Minibinder designs against IWS1

The target is IWS1 from Hepatospora eriocheir, possibly a single domain of the protein.

Target sequence: MLIDDESNNKEDINIRELKKEKKVKNNKKVKKGESLEDQANKLISLMRNYYENDIRMLRSNIRGELLRIKHVNDITSKMFNINLQEILLQKNVLYEIKLWLEPLPDKSLPNIKIKKQLLELLNGMNLITKNDLLKSDIGKIVNFYAQNMKESYEVRSLASSIIKKWKLVVIKEERS

Starting binder sequence: MTEEERDAAERERRGLSAHPFPPTPAEERLYERYLRALREGALIPLDTEEGLLLRLFGPDPDE

Modelled complex:
Amino acid sequence: MLIDDESNNKEDINIRELKKEKKVKNNKKVKKGESLEDQANKLISLMRNYYENDIRMLRSNIRGELLRIKHVNDITSKMFNINLQEILLQKNVLYEIKLWLEPLPDKSLPNIKIKKQLLELLNGMNLITKNDLLKSDIGKIVNFYAQNMKESYEVRSLASSIIKKWKLVVIKEERS
Amino acid sequence: MTEEERDAAERERRGLSAHPFPPTPAEERLYERYLRALREGALIPLDTEEGLLLRLFGPDPDE
């Protein structure tokens, strides 16, 4: 297959040479972000791997910087892509987000940066359905953050806004 | 810098919360309600709007 593509390009040197270079760059760009499904699988795998690493380190009393705090900004910024969000929801990304929000093995809550970034992402995701909430079970931990007076007003306000939106989505689906 | 401030800074540097959970009785009650909602949620019938919301979000606060 790759041989066939390159042999075809040898006959049109002038214009196809320039278009081939641009096309190859675009194909690498498209292939790196090529399949939305591949991008979604990678992000979900990274979220699970960072989570499991951090839990392992904490349970084994291993010192050092944890992985979620280092990568949460990059992960969440990529998830704001609307075309990717539908596939992420199909793959139950809300369950991964639930895991990152839940108390750690010592019963402490995640770092403020992790909580804030994930709640901001959830607040910006407008494709979430009733079924997404049922299969992930994320509603309970977000409602916990909305009710926990130890959390900052910013965290409580974000969580409360999310819960209000999700309740409306659920009610709307039940009544339609 | 106090010992408490130093511990908080160390936890923050590591990517943990500066304020471990749960420290107060009210927060422990909230955490227990959350755990109960997780354990018992699968048993809630989904044929009413109230049941569905309880299944998804747990009970509302008793304030």

All structures and binding effects described here are predicted by computation, and none has been measured.

Design 1. L16I/L38K. Binder loop residue L16 lies against target L58 and L66, with a backbone hydrogen bond to N111, while binder L38, in helix 2, touches target K140. The pair is predicted to make the binder more potent than the starting design. I16 contacts target L66 and L104, and the backbone bond to N111 now comes from binder G15. K38 forms a salt bridge with target E102. That charge pairing may help, though neither replacement is tested alone. Both carry forward as the running best.

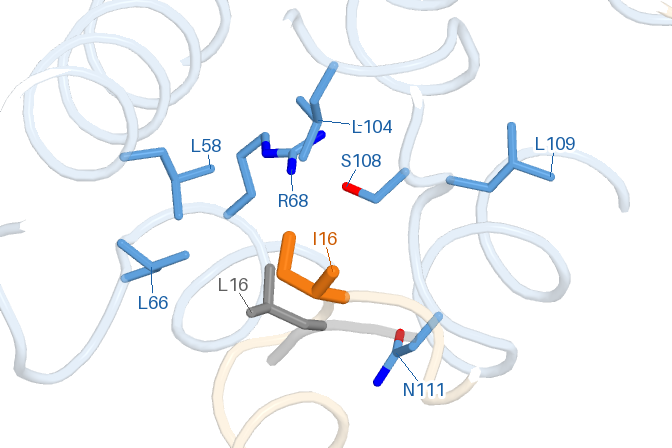
L16I near target L58, L66, L104 and N111, with the old side chain gray, the new one orange and target residues blue. Here and below, any dashes link polar atoms that lie close in one sampled model; the text counts only contacts that most of the models share.

Design 2. P59I. Binder P59, in the final loop, hydrogen-bonds through the backbone to target Q147. The mutation spares predicted affinity. I59 rests against target K167, while binder P61 loses Q147, so gains and losses may cancel. The running best stands.

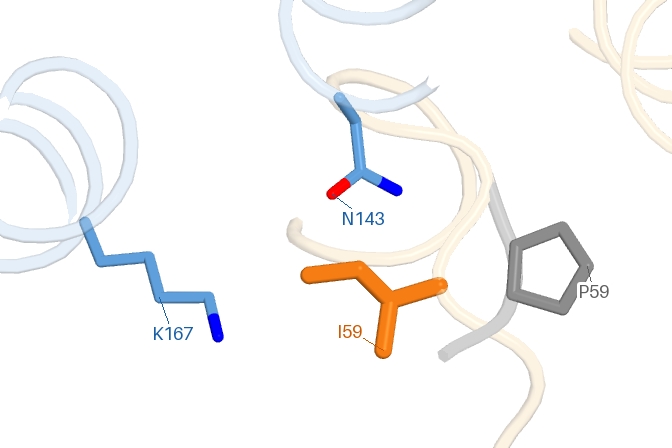
P59I with target N143 and K167.

Design 3. F21N/P61R. Both are binder loop positions: F21 grazes target K107 in the running best, and P61 leans on target Q147. Note that the pair sharply weakens predicted affinity. N21 finds no lasting partner, R61 only brushes Q147, and binder E12 and S17 lose target N111 and L109, respectively. Removing the aromatic ring may loosen the loop after helix 1, but the two effects are not separated. Both are dropped.

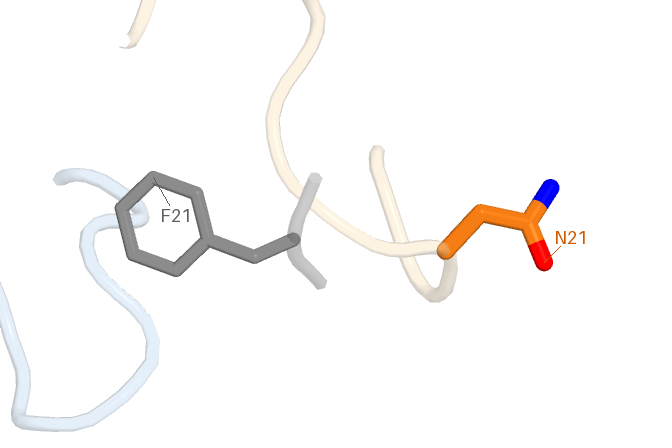
F21N, with the old binder laid onto the new pose and no target residue near enough to draw.

Design 4. R13L. Binder R13, in helix 1, makes glancing contact with target I69. In the model, this replacement disfavors binding. L13 settles against target G64 and E65, but binder R14 loses its hydrogen bond to the G64 backbone and binder I16 leaves target L66. The new contact seems to cost more useful neighboring ones, and R13 stays.

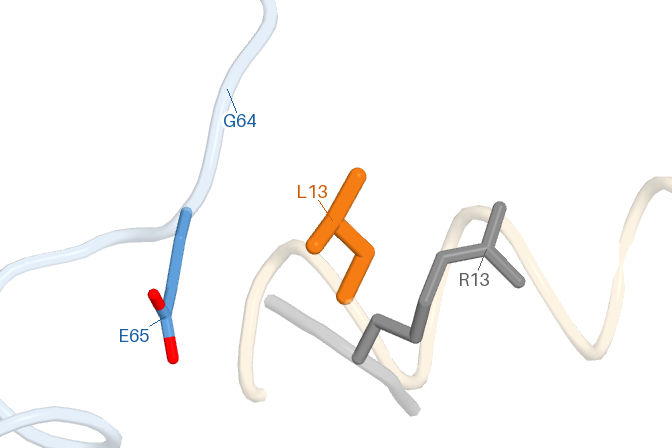
R13L with target G64 and E65.

Design 5. P23S. Binder P23, in the loop before helix 2, has no consistent target contact in the running best. The replacement is expected to make the binder more potent. S23 has no regular partner either, but binder H19 now reaches target K150 and binder P22 reaches target K107. Removing the proline ring may let the loop settle closer. P23S joins L16I/L38K in the running best.

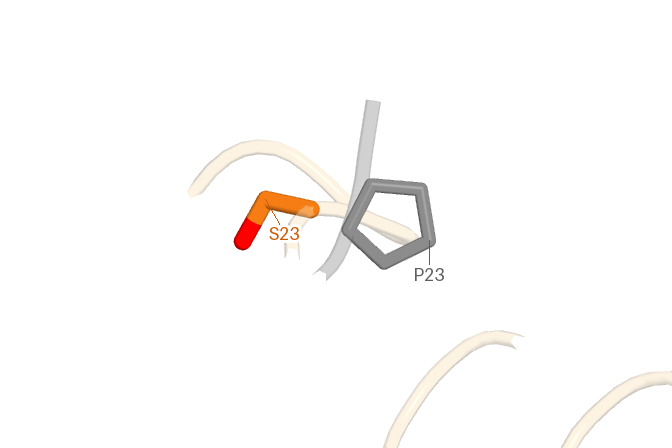
P23S, with no target residue near enough to draw.

Design 6. P61G. Binder P61, near the C terminus, rests on target Q147. The mutation spares modelled affinity. G61 makes a backbone hydrogen bond to Q147, and binder D60 gains a hydrogen bond to target N143. These polar contacts may make up for the missing ring. The running best is unchanged.

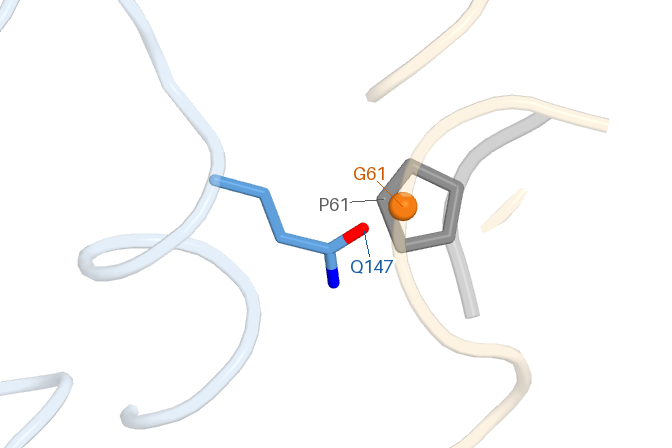
P61G with target Q147.

Design 7. E27K/L30V. In binder helix 2, E27 lies against target K150, and L30 against target F144, Q147 and N148. Note that predicted affinity drops steeply. K27 hardly reaches K150, and V30 keeps F144 and N148 but loses Q147. Placing lysine beside lysine and shortening a hydrophobic contact are both plausible costs, and either could dominate. Neither is kept.

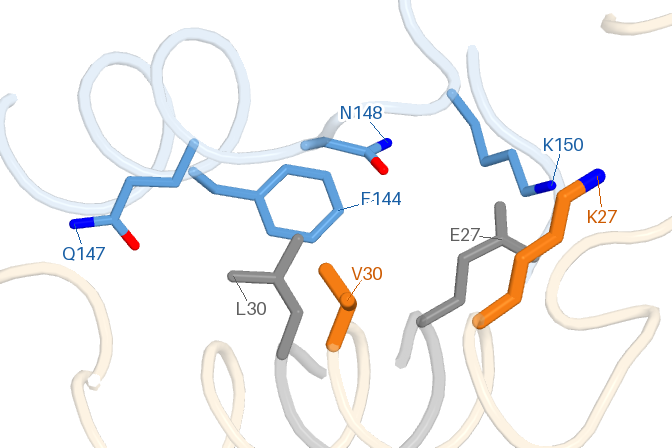
E27K/L30V with target F144, Q147, N148 and K150.

Design 8. R33P. Binder R33, within helix 2, just skims target Q147. The replacement strongly disfavors binding in the prediction. P33 has no persistent target contact. Binder P22 and Y31 lose target K107, and binder I16 loses target L66, although binder S17 and F21 make new contacts. Proline lacks the amide hydrogen needed inside a helix, so it probably distorts helix 2. It is discarded.

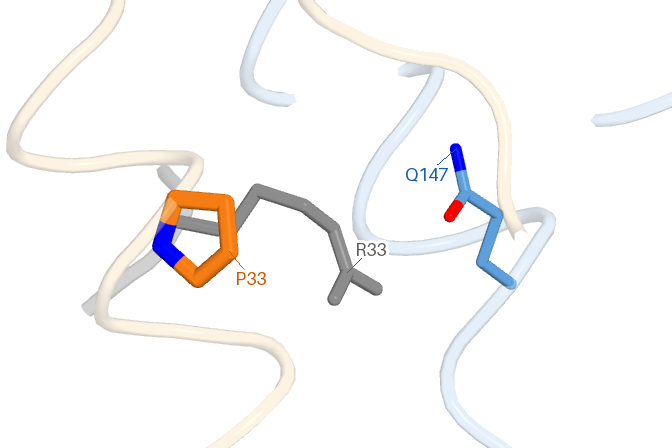
R33P with target Q147.

Design 9. P61E. This changes the binder proline lying against target Q147 to an acid. The binder is predicted to be about as potent as the running best, which stays in place. As with glycine, E61 makes a backbone hydrogen bond to Q147 and binder D60 bonds to target N143, suggesting that the side chain adds little.

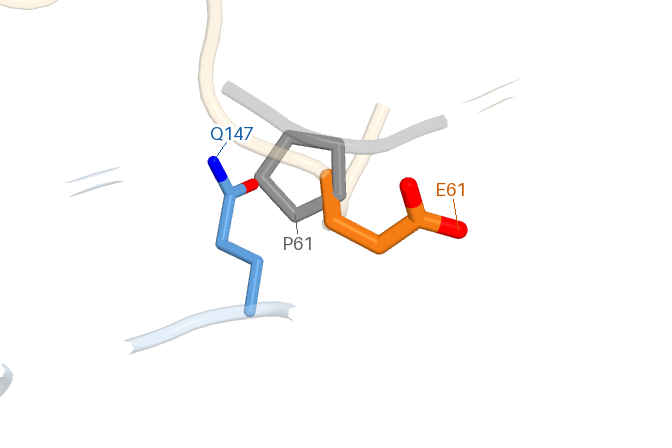
P61E with target Q147.

Design 10. G15A/F57W. Binder loop residue G15 shares a backbone hydrogen bond with target N111. Binder F57, in helix 3, sits among target G139, I163, W166 and K167, with a backbone bond to N143. The double mutation severely compromises predicted affinity. W57 retains those partners, and A15 keeps N111 while adding target L66 and I69. However, binder R14 loses its bonds to the target backbone at I62 and G64, and binder E12 loses N111. The added methyl may displace the end of helix 1, though a cost from the larger ring cannot be excluded. Both are dropped.

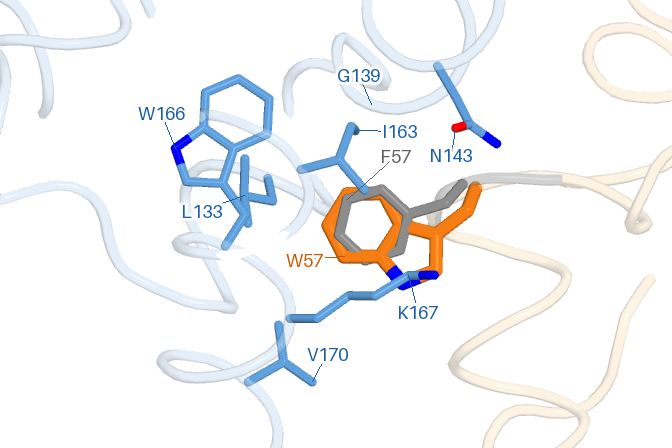
F57W with target L133, G139, N143, I163, W166, K167 and V170.

Design 11. E27Q/F57R. Binder E27 touches target K150, and binder F57 fills the largely hydrophobic site around target I163 and W166. Note that the pair greatly weakens computed affinity. Q27 keeps K150 and adds a hydrogen bond to target N148. R57 leaves the site and merely brushes target N143 and Q147, while binder R55 loses its backbone bond to target K140. Poor accommodation of a charge at position 57 is the likelier cause, though it is not isolated. Neither carries forward.

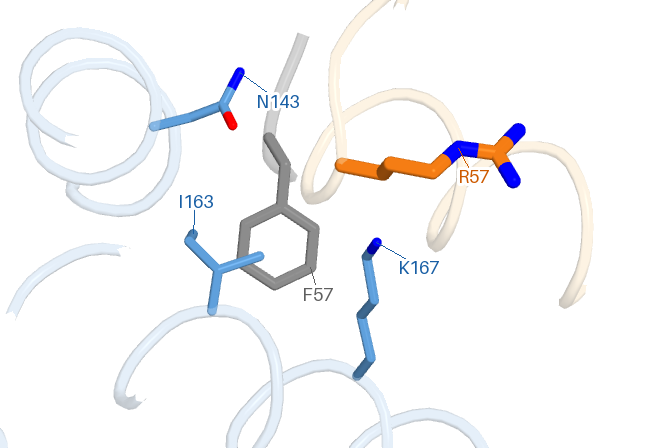
F57R with target N143, I163 and K167, the old binder laid onto the new pose.

Design 12. R55Y. Binder R55, in helix 3, makes a backbone hydrogen bond to target K140. The replacement has a neutral influence on predicted binding. Y55 keeps the bond and adds contact with target L134. Since the bond uses the binder's backbone, it probably does not need arginine. The running best holds.

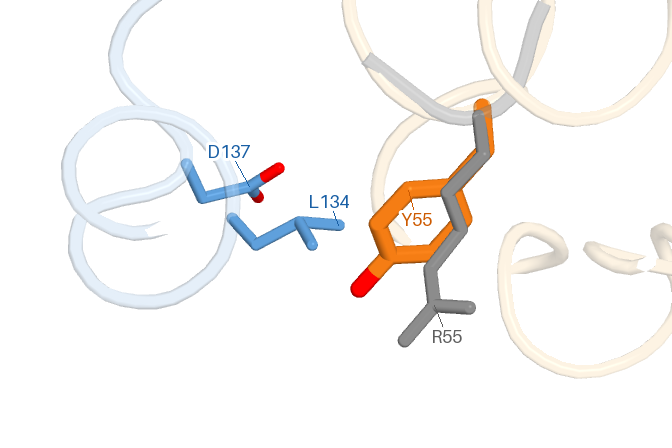
R55Y with target L134 and D137.

Design 13. H19R/L52R. Binder loop residue H19 touches target K150, and binder L52, in helix 3, touches target K130, V170 and E174. The pair is expected to leave the binder about equally potent. R19 keeps K150 and forms a salt bridge with target E151, but approaches the like charge of target K115. R52 gives up K130 and V170 for a salt bridge with E174. Each gain may be offset by its cost, and the pair is not adopted.

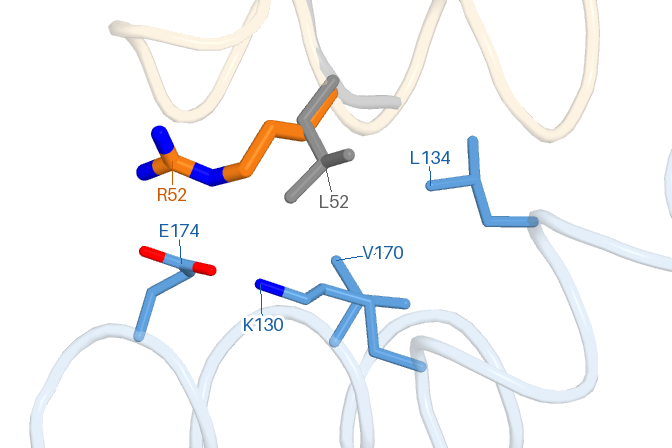
L52R with target K130, L134, V170 and E174.

Design 14. E49L. Binder E49, in helix 3, forms a salt bridge with target R175. The mutation spares predicted affinity. L49 lies against target I171 and E174 instead, so nonpolar contact apparently compensates for the lost charge pair. The running best keeps E49.

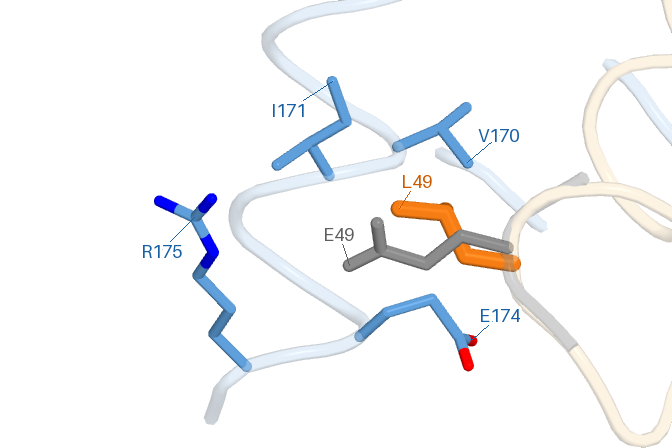
E49L with target V170, I171, E174 and R175.

Design 15. E12I/R14Q. In binder helix 1, E12 makes a backbone hydrogen bond to target N111, while R14 bonds to the target backbone at I62 and G64 and rests on L66. Note that predicted affinity is far weaker. The model cannot place this variant reliably, so its contacts are unknown. Glutamine may be too short to reproduce the arginine's bonds, but E12I could also contribute. Both are discarded.

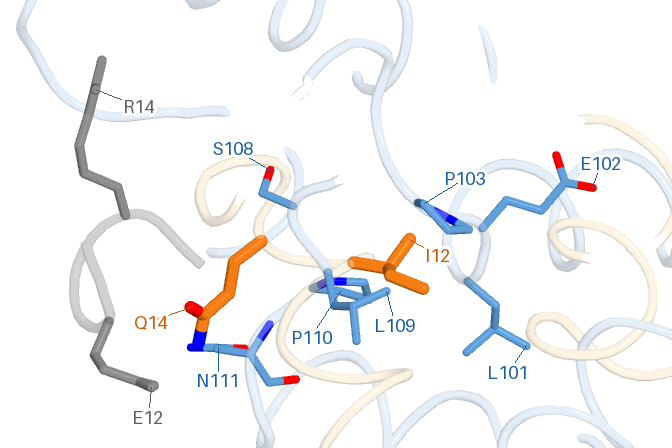
E12I/R14Q laid onto the earlier design's pose, with target residues including L109, P110 and N111.

Design 16. L46G. Binder L46, in the loop before helix 3, lightly touches target L134. The replacement is neutral for modelled binding. G46 makes no sustained contact, and binder L53 picks up target I171. The leucine seems peripheral to the interface. The running best remains.

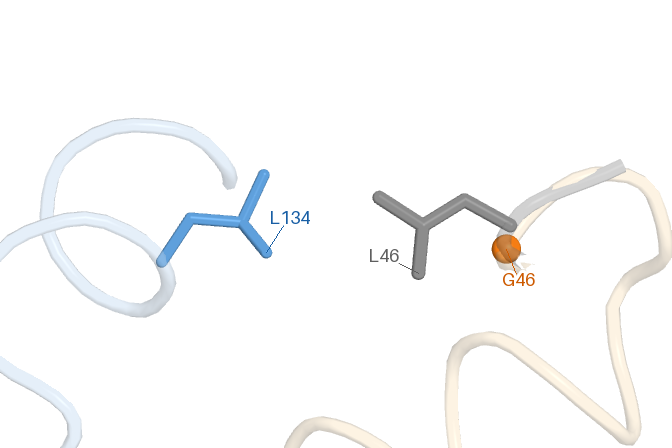
L46G with target L134.

Design 17. G15E. Binder G15, just after helix 1, is hydrogen-bonded backbone to backbone with target N111. The replacement is predicted to render the binder far less potent. The pose shifts: E15 grazes target K164, binder E12 and I16 move to target Y153, and binder R14 loses its bonds to target I62 and G64. Those bonds also disappear in the design containing G15A, suggesting that this turn needs the small size or backbone freedom of glycine. G15 stays.

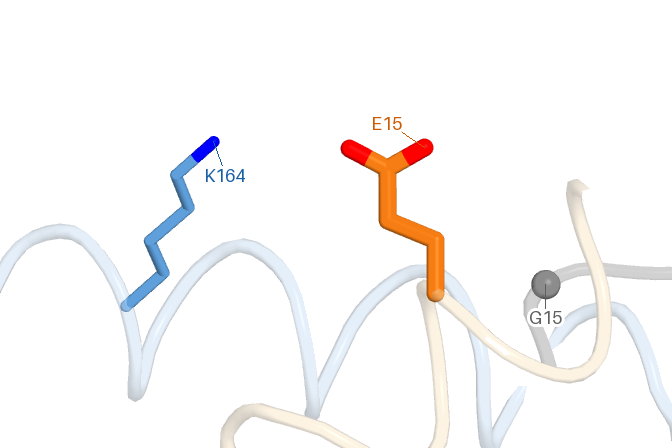
G15E with target K164, the old binder laid onto the new pose.

Design 18. P61Q. Glutamine replaces the binder proline beside target Q147. The mutation spares computed affinity and is not adopted. Q61 makes the backbone bond to Q147 seen with glycine and glutamate. This tolerance points toward F21N as the cost in design 3, although arginine at 61 is never tested alone.

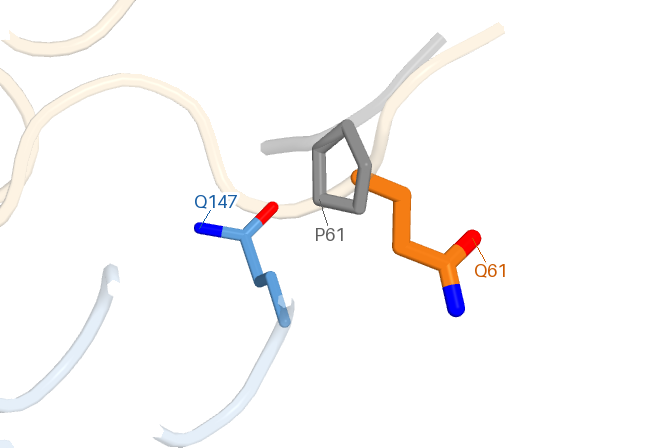
P61Q with target Q147.

Design 19. R55K. Binder R55 meets target K140 through a backbone hydrogen bond. Note that the replacement leaves predicted affinity essentially as is. Like tyrosine, K55 preserves the bond and touches target L134, again suggesting that the backbone matters most here. The running best is unchanged.

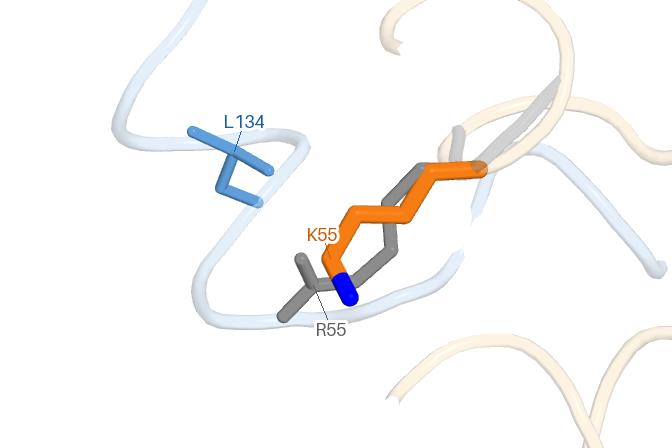
R55K with target L134.

The overall best is design 5, carrying L16I/P23S/L38K. It is predicted to bind far better than the starting design, with a confidently modelled interface.

Final binder sequence: MTEEERDAAERERRGISAHPFPSTPAEERLYERYLRAKREGALIPLDTEEGLLLRLFGPDPDE

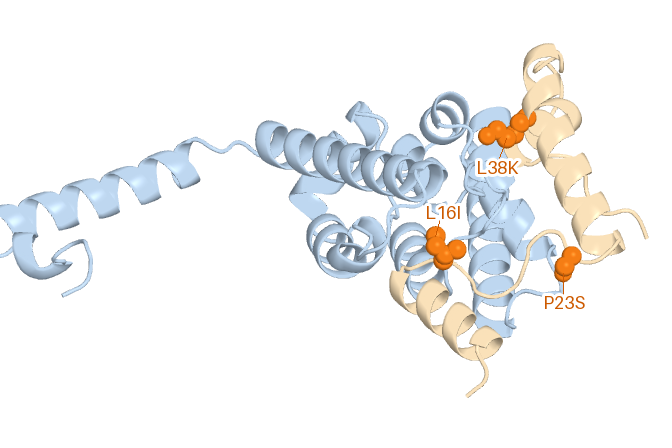
The final complex, with the target pale blue, the binder pale orange and side chains that differ from the start shown as orange spheres.

Against this target, the predictions favor a binder that holds three regions. At the end of helix 1, they favor arginine at binder position 14 for the target backbone at I62 and G64, glycine at 15 beside target N111, and a hydrophobic residue at 16 against target L66. The following loop does best with F21 against target L109 and F144, and with serine rather than proline at 23.

Along an unbroken helix 2, the favored design sets binder L30 and Y34 against target F144, E27 beside target K150, and K38 opposite target E102. In helix 3, binder L53, L56 and F57 cover the hydrophobic surface formed by target L133, L134, I163, W166 and V170. Support for several of these choices comes only from paired replacements or modelled contacts.

Binder positions 46, 49, 55, 59 and 61 accept the single replacements tried with little predicted change. The predictions argue against leucine at 13, a side chain at 15 and proline within helix 2. Less certainly, they argue against losing R14 or F21, placing a positive charge at 27, shortening L30, or exchanging F57 for a charged or bulkier residue.